# A minibinder against a DUF1795 protein from Maricaulis

Target, a DUF1795 domain-containing protein: MMAGAHAQAVQPGLYDGRSIEGWTYSAERSSVAGLPTWVLTQASGDRVPVNCNIGTSPMSGSLSQWQEYFATVTPQSFMQELRSAGTDATAGYLTEVVTLNDRLALRNLLAANASGQKLEFMIVTISGADTLTTLTCTAFEGQLLPLMTEFYRFADQMRLDSAPAR

Starting binder, 82 residues: MEEIRETFKKMLENNPEAREKVREVLEKYEKGLSKDETLKKLGNANFPYNLSFWLYVYRSIKNGDGAITFEELVEMLKELLE

Modelled complex:
């Protein structure tokens, strides 16, 4: 049996706020981003722009294919991919393979310049049987490390409707 | 493909600066800019709004087995720009 996937079903912002404690779904930011987007429920100053968004796309893979692919990625190779795609990546802090809700995932911590601003990101690529889910959390320069607990808490609370890779 | 179109539609409707940048890149492509440089410039125009989405599109095109081809992307963007 094909692992259960649907063309477009993962929309964590359709669950009430209890699904992602500490974060609030933002209709305004989601409209601008074109993807469901959350902001910190209690934020001031430099933390007001902080957000996480989720994109889910069709892309299938077996567990072993995802394991092989993720094992080859380094901070340098991820930065090169970003640069080839047009992103001015400036520093790769960490690349690690993790397990998130029984899914193999690749977590990257990095910095990049966008529109004259220095930004820092956590990007988590989450494998599935017929989908690829990408979580991107964005902060101003210097805010990534202080916010790691909040970003990890977001990732741990995500609900993924597609089946894990097998 | 419909999810990709809807995402680009929202981005372009809400972001006049990005809309103009994308138009300029497509004009350069029509004048001979390479496919690789066109993709790079489109990514730069799109980055402030959704890195995850752009990486998915980029990977789909570069791997050749994803949800969209380069030619489909160009056609889609032209339609969305009118």
């Amino acid at each position: 049996m094909m692992a259960g996937a649907h063309a477009q079903a993962v929309q964590p912002g359709l669950y009430d706020g209890r699904s992602i404690e500490g974060w609030t779904y933002s209709a305004e930011r989601s409209s601008v981003a074109g993807l469901p987007t959350w902001v910190l429920t209690q934020a001031s100053g430099d933390r007001v722009p902080v957000n996480c968004n989720i994109g889910t796309s069709p892309m299938s893979g077996s567990l072993s294919q995802w394991q092989e692919y993720f094992a080859t990625v380094t901070p340098q190779s991820f930065m090169q991919e970003l640069r080839s795609a047009g992103t001015d990546a400036t520093a790769g802090y960490l690349t690690e393979v993790v397990t998130l809700n029984d899914r193999l995932a690749l977590r990257n911590l990095l910095a990049a310049n966008a529109s004259g601003q220095k930004l820092e990101f956590m990007i988590v690529t989450i494998s599935g049987a017929d989908t690829l889910t990408t979580l991107t959390c964005t902060a101003f320069e210097g805010q990534l490390l202080p916010l790691m607990t909040e970003f990890y808490r977001f990732a741990d609370q995500m609900r993924l409707d597609s089946a894990p890779a097998r | 493909m419909e999810e990709i179109r809807e995402t680009f539609k929202k981005m372009l409707e809400n972001n006049p600066e990005a809309r103009e940048k994308v138009r300029e890149v497509l004009e350069k492509y029509e004048k001979g800019l390479s496919k690789d440089e066109t993709l790079k410039k489109l990514g730069n125009a799109n980055f402030p709004y959704n890195l995850s989405f752009w990486l998915y599109v980029y990977r789909s095109i570069k791997n050749g087995d994803g949800a969209i081809t380069f030619e489909e992307l160009v056609e889609m963007l032209k339609e969305l720009l009118e």

The target's site combines a sheet (including Phe121, Ile123, Thr134 and Thr136), a helix carrying Phe78 to Ala85, and a helix-and-loop edge from Ser30 to Leu35. Binder helix 4 lies against the sheet and the adjoining helix, while helix 1 meets the edge.

All structures and binding effects here are computed, and none has been tested experimentally. Mutations refer to the binder, and each mutant is made from and compared with the working design, the best so far.

## Helix 1 and the flanking contacts

In E3K+K40I+F47H, the original Glu3 has no steady contact, Lys40 grazes target Arg83 to Gly86, and Phe47 packs against target Thr87, Ala114 and Phe121. Relative to the starting design, predicted binding deteriorates. The mutant has no reliable pose, so its contacts cannot explain why.

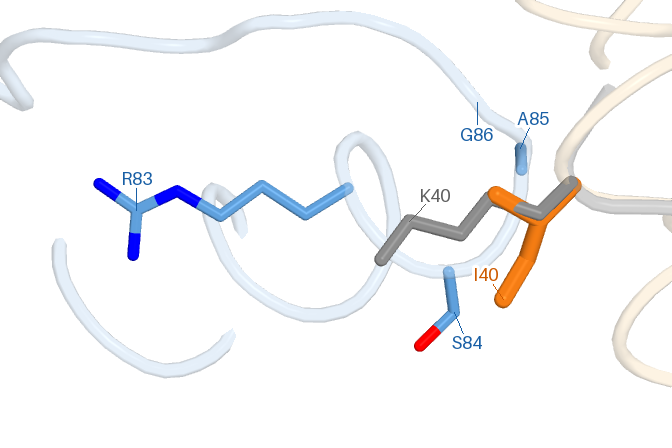
K40I beside target Arg83 to Gly86, with the old side chain gray, the new one orange and target residues blue. Dashes in these pictures mark polar contacts in a single prediction; the discussion ignores those that don't recur across predictions.

T7V+K10T replaces Thr7, which rests on target Gly34, and Lys10, which only brushes target Ser31 and Gly34. This form is predicted to grip the target far more tightly, and becomes the working design. Val7 reaches target Leu35 as well, Thr10 settles onto Ser31 and Gly34, and binder Asn15 gains a hydrogen bond to the backbone of target Val32. Short, branched side chains probably let the helix sit snugly on this edge, though neither mutation is tested alone.

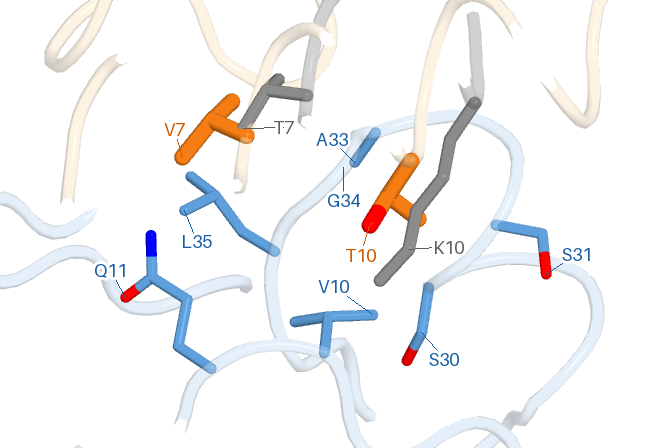
T7V and K10T against target Ser31, Gly34 and Leu35.

E3D+L51A shortens Glu3, now lying on target Pro58, and Leu51, which nestles among target Leu82, Thr87, Phe121 and Ile123. Predicted binding worsens. Asp3 loses its contact and Ala51 only skims Thr87, probably leaving a hydrophobic hollow unfilled.

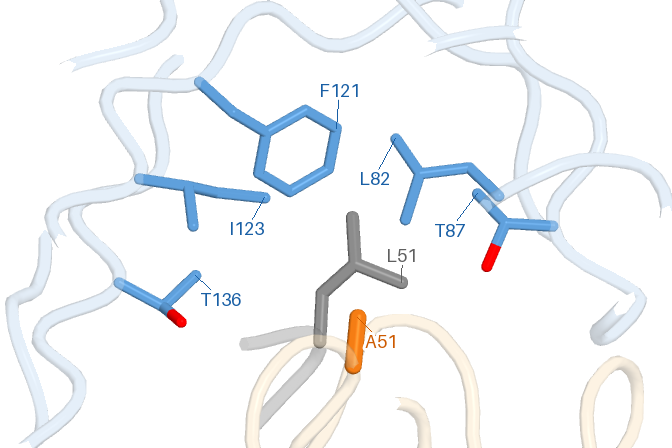
L51A among target Leu82, Thr87, Phe121 and Ile123.

V7I+T10A alters Val7, on target Gly34 and Leu35, and Thr10, on target Ser31 and Gly34. Following these mutations, the binder is expected to bind much more weakly. Ile7 keeps the same partners, but Ala10 hardly reaches its own. Lost packing at position 10 is a plausible cause, although isoleucine's extra bulk may contribute.

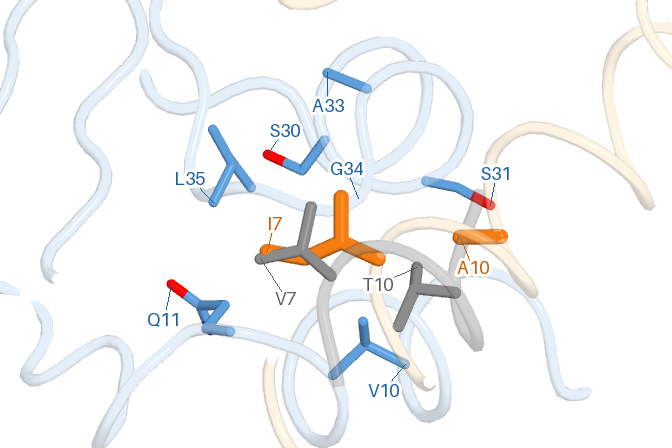
V7I and T10A facing target Ser31, Gly34 and Leu35.

## Helix 4 and its surroundings

L51M+F53L changes Leu51 in its hollow and Phe53, which leans on target Leu35. If these mutations go ahead, the working design is predicted to remain the better binder by far. Met51 touches target Leu82, Thr87 and Thr136 but leaves Phe121 and Ile123, and Leu53 only grazes Leu35. Binder Asn50 also loses its hydrogen bond to target Ala33. Both replacements are hydrophobic, which suggests that shape matters too.

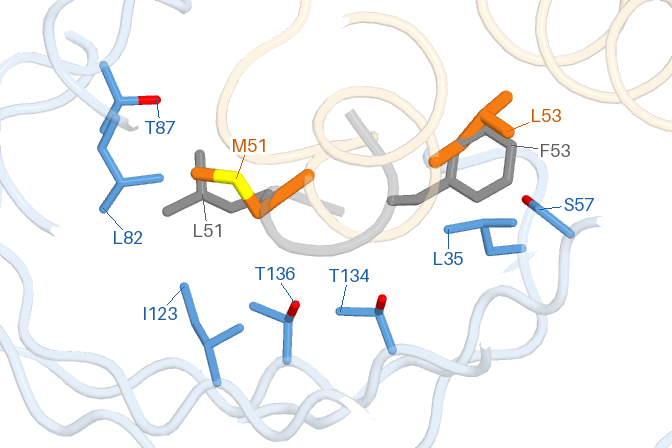
L51M and F53L with target Leu35, Leu82, Thr87 and Ile123.

In S52L+R59N+D65V, Ser52 starts against target Thr134, its backbone hydrogen-bonded to target Thr136. Arg59 forms a salt bridge with target Glu81 and a hydrogen bond with Tyr69, while Asp65 lightly touches target Ser60, Gly61 and Gln65. Predicted binding deteriorates sharply, and no dependable pose emerges. Leucine may be too large so near the sheet, and asparagine cannot supply the salt bridge, but the effects are inseparable.

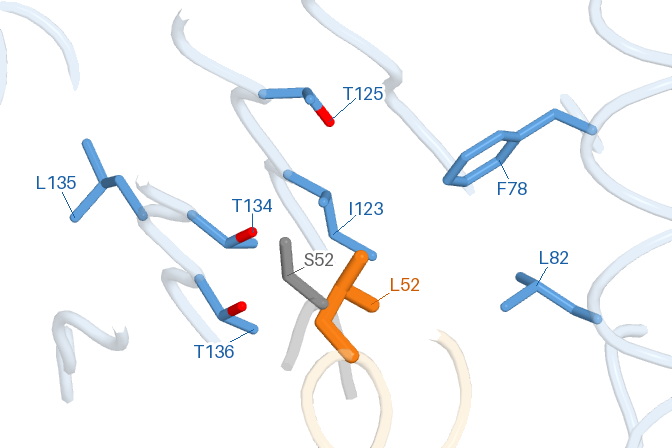
S52L near target Ile123, Thr125, Thr134 and Thr136.

K40H+Y58H replaces Lys40, here resting on target Gly86, and Tyr58, which covers target Ser84 and Ala85. This form grips much less tightly in the prediction. His58 keeps both partners and His40 even adds a hydrogen bond to the backbone of target Arg83, so the contacts do not account for the drop.

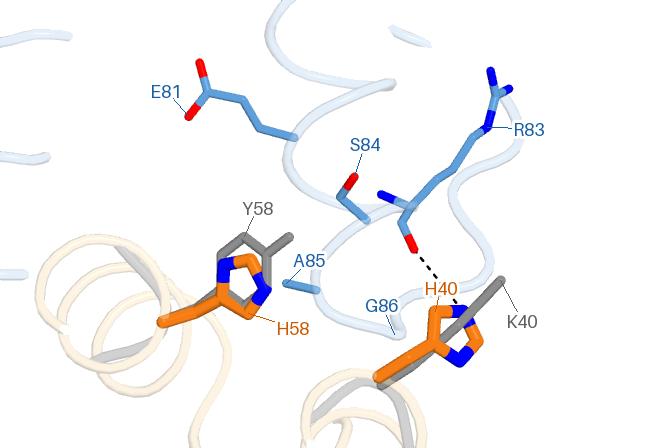
K40H and Y58H along target Arg83 to Gly86.

N50D+L55I changes Asn50, hydrogen-bonded to the backbone of target Ala33, and Leu55, packed against target Phe78, Glu81 and Leu82. Predicted binding worsens greatly, with no trustworthy pose. Aspartate lacks asparagine's hydrogen-bond donor, and isoleucine branches closer to the helix backbone than leucine. Either could spoil the fit.

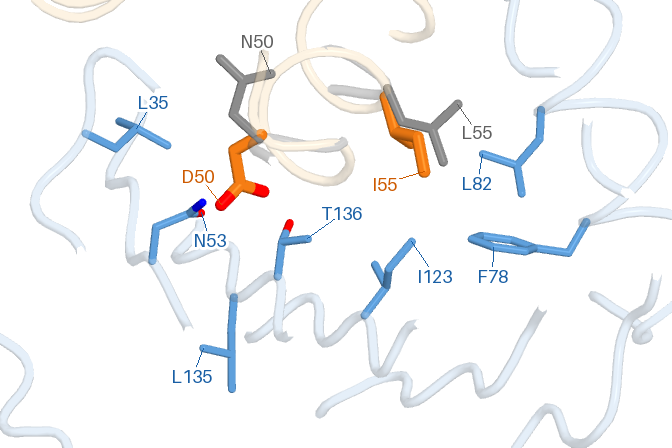
N50D and L55I, overlaid on the working design's pose, near target Leu35, Asn53, Phe78 and Leu82.

## The edge and the sheet

E6R+N15E involves Glu6, with no lasting contact, and Asn15, bonded to the backbone of target Val32. Following this pair, modeled binding is far weaker. Arg6 finds no partner, Glu15 loses the hydrogen bond, and binder Phe53 comes away from target Leu35. The backbone at Val32 probably needs a donor, which an amide offers and a carboxylate does not.

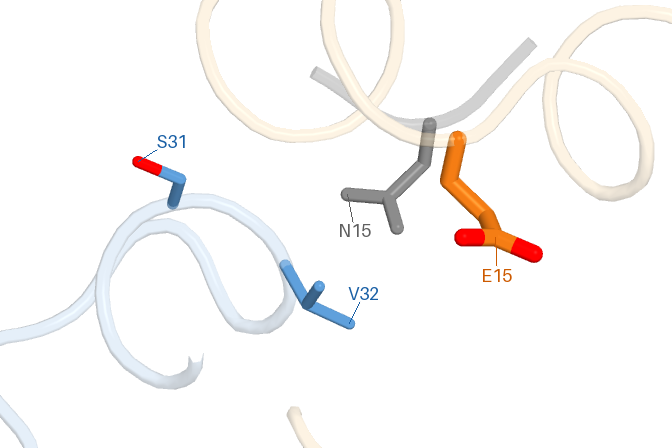
N15E beside target Ser31 and Val32.

L51I+S52G+Y56H changes Leu51 in the hollow, Ser52 against target Thr134 and Thr136, and Tyr56, which touches target Ser57, Ser60 and Leu132 and bonds to the Pro58 backbone. With these mutations, the working design is predicted to be outperformed, so the mutant takes its place. Ile51 holds target Phe121 and Ile123, Gly52 keeps the backbone bond to Thr136, and His56 hydrogen-bonds to Ser57 while packing on Leu132. Binder Phe53 also reaches target Gly55. Smaller residues at 52 and 56 may bring the helix closer to the sheet, but the credit belongs to the trio.

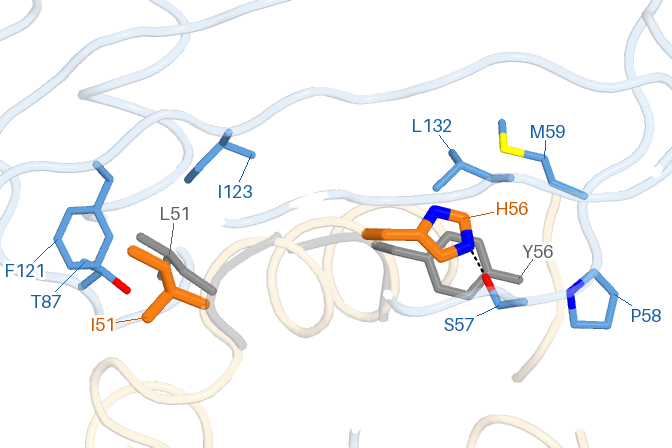
L51I and Y56H with target Ser57, Phe121, Ile123 and Leu132.

## The rim and outer loops

In E3L+K40L, Glu3 begins on target Pro58, and Lys40 skims target Arg83 to Gly86. Relative to the working design, computed binding deteriorates. Leu3 touches target Pro12 instead, Leu40 remains marginal, and binder Met11 leaves target Ala33. These rim positions may offer too little burial to reward leucine.

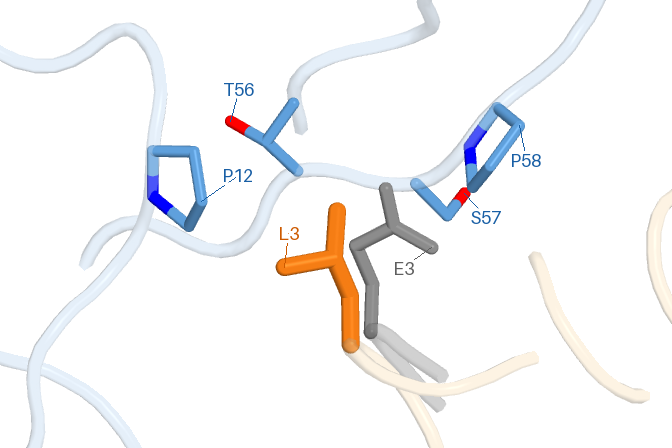
E3L near target Pro12 and Thr56 to Pro58.

N44K+N46F replaces Asn44, hydrogen-bonded to the backbone of target Gly86, and Asn46, which has no steady partner. This form is expected to grip about as tightly, and is not kept. Lys44 trades the bond for packing on Gly86 and Phe46 makes no lasting contact, suggesting that this bond is dispensable.

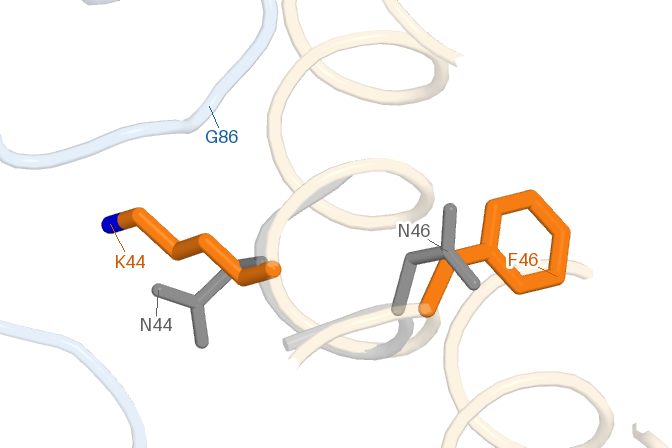
N44K and N46F with target Gly86.

N44K+A67I combines the same change at Asn44, bonded to target Gly86, with one at Ala67, which brushes target Pro58. Predicted binding holds, and the working design stays. Lys44 again rests on Gly86, and Ile67 packs against target Pro58 and Ser60. Extra contact at the rim apparently adds little.

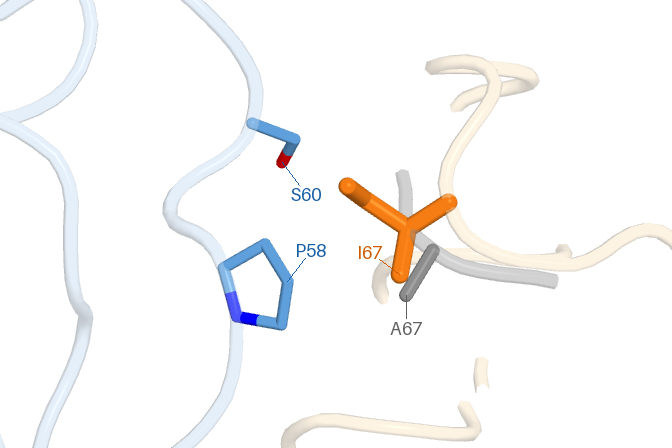
A67I next to target Pro58 and Ser60.

F47T+E82Q changes Phe47, which by now has no steady target contact, and the equally unengaged terminal Glu82. Following these mutations, the binder is predicted to bind more strongly, and both are carried forward. Thr47 packs on target Ala33, while Gln82 stays free. A compact side chain probably fits this loop better than an idle ring, although removing a negative charge could also help.

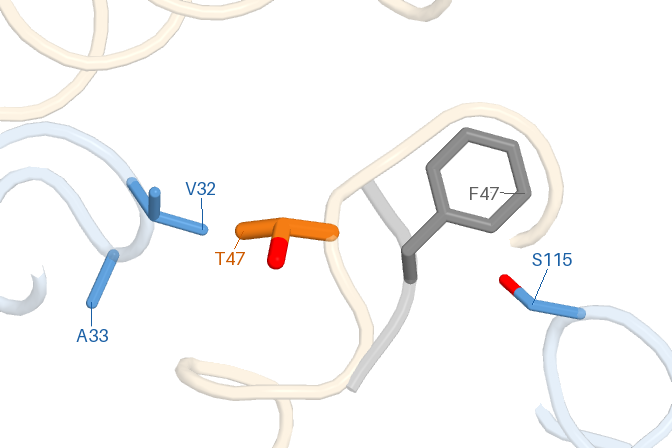
F47T near target Val32, Ala33 and Ser115.

E30D+N44K alters Glu30, without a target partner, and Asn44, now only grazing target Ala85 and Gly86. If these go ahead, the working design is predicted to be roughly matched, so it stays. Asp30 remains unengaged and Lys44 lies on Gly86, again suggesting a tolerant position.

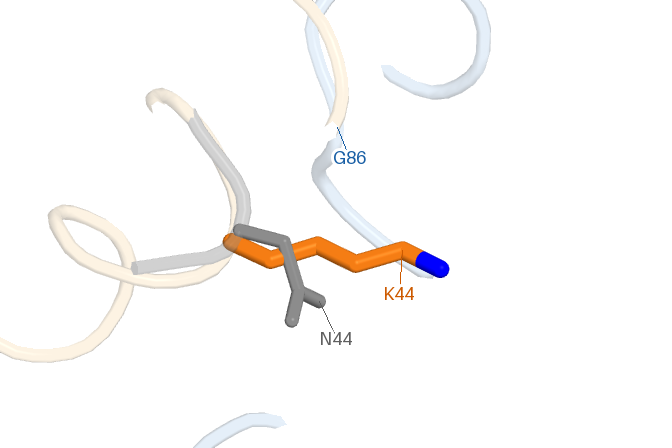
N44K beside target Gly86.

In K21A+G64N, neither Lys21 nor Gly64 has a steady target contact. Predicted binding persists essentially unchanged, and the mutant is not adopted. Ala21 and Asn64 are just as uninvolved, which likely explains the result.

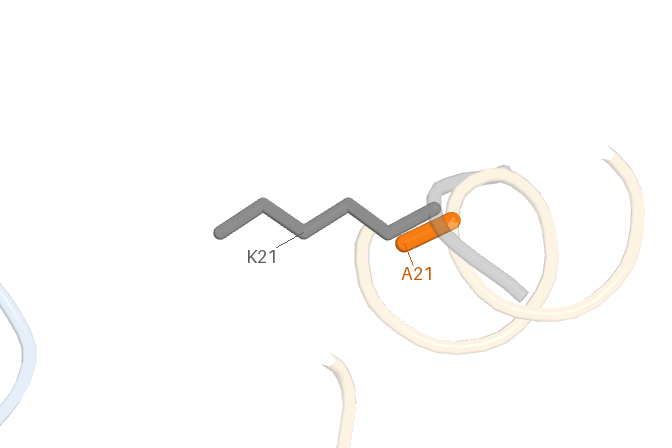
K21A, with no target residue close enough to be drawn.

## What the target wants

The best design carries T7V+K10T+F47T+L51I+S52G+Y56H+E82Q. It has a confidently modeled interface and is predicted to bind far better than the starting binder.

Final sequence: MEEIREVFKTMLENNPEAREKVREVLEKYEKGLSKDETLKKLGNANTPYNIGFWLHVYRSIKNGDGAITFEELVEMLKELLQ

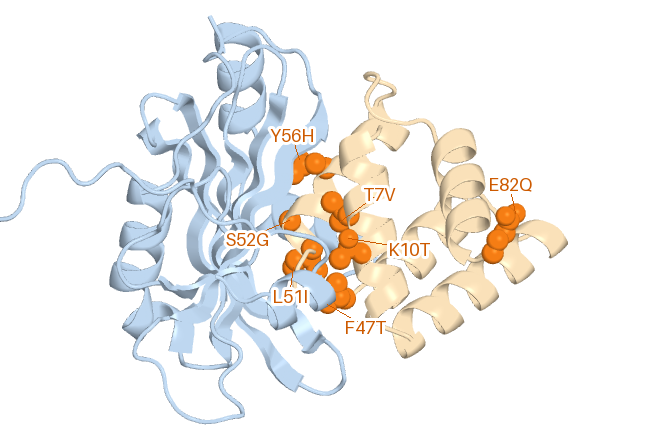
The final complex, with the target pale blue, the binder pale orange and side chains that differ from the start as orange spheres.

Along the target's Ser31 to Leu35 edge, the predictions favor compact, branched binder residues: Val7, Thr10 and Thr47. They also favor keeping the amides of binder Asn15 and Asn50, which bond to the target backbone, and the ring of Phe53 on target Leu35.

Helix 4 carries the center of the interface. The favored arrangement has branched, hydrophobic Ile51 on target Phe121 and Ile123, tiny Gly52 at target Thr136, and Leu55 on target Phe78 and Leu82. Binder His56 ends up bonded to target Thr125, Tyr58 covers target Ser84 and Ala85, and Arg59 pairs with target Glu81.

Since the mutations come in groups, single-position advice is inferred. The predictions argue against acids at 15 or 50, alanine at 10, alanine or methionine at 51, bulk at 52 and loss of the charge at 59. Every mutant altering 3 or 40 also fares worse, whereas the changes tried at 21, 30, 44, 46, 64 and 67 make little predicted difference.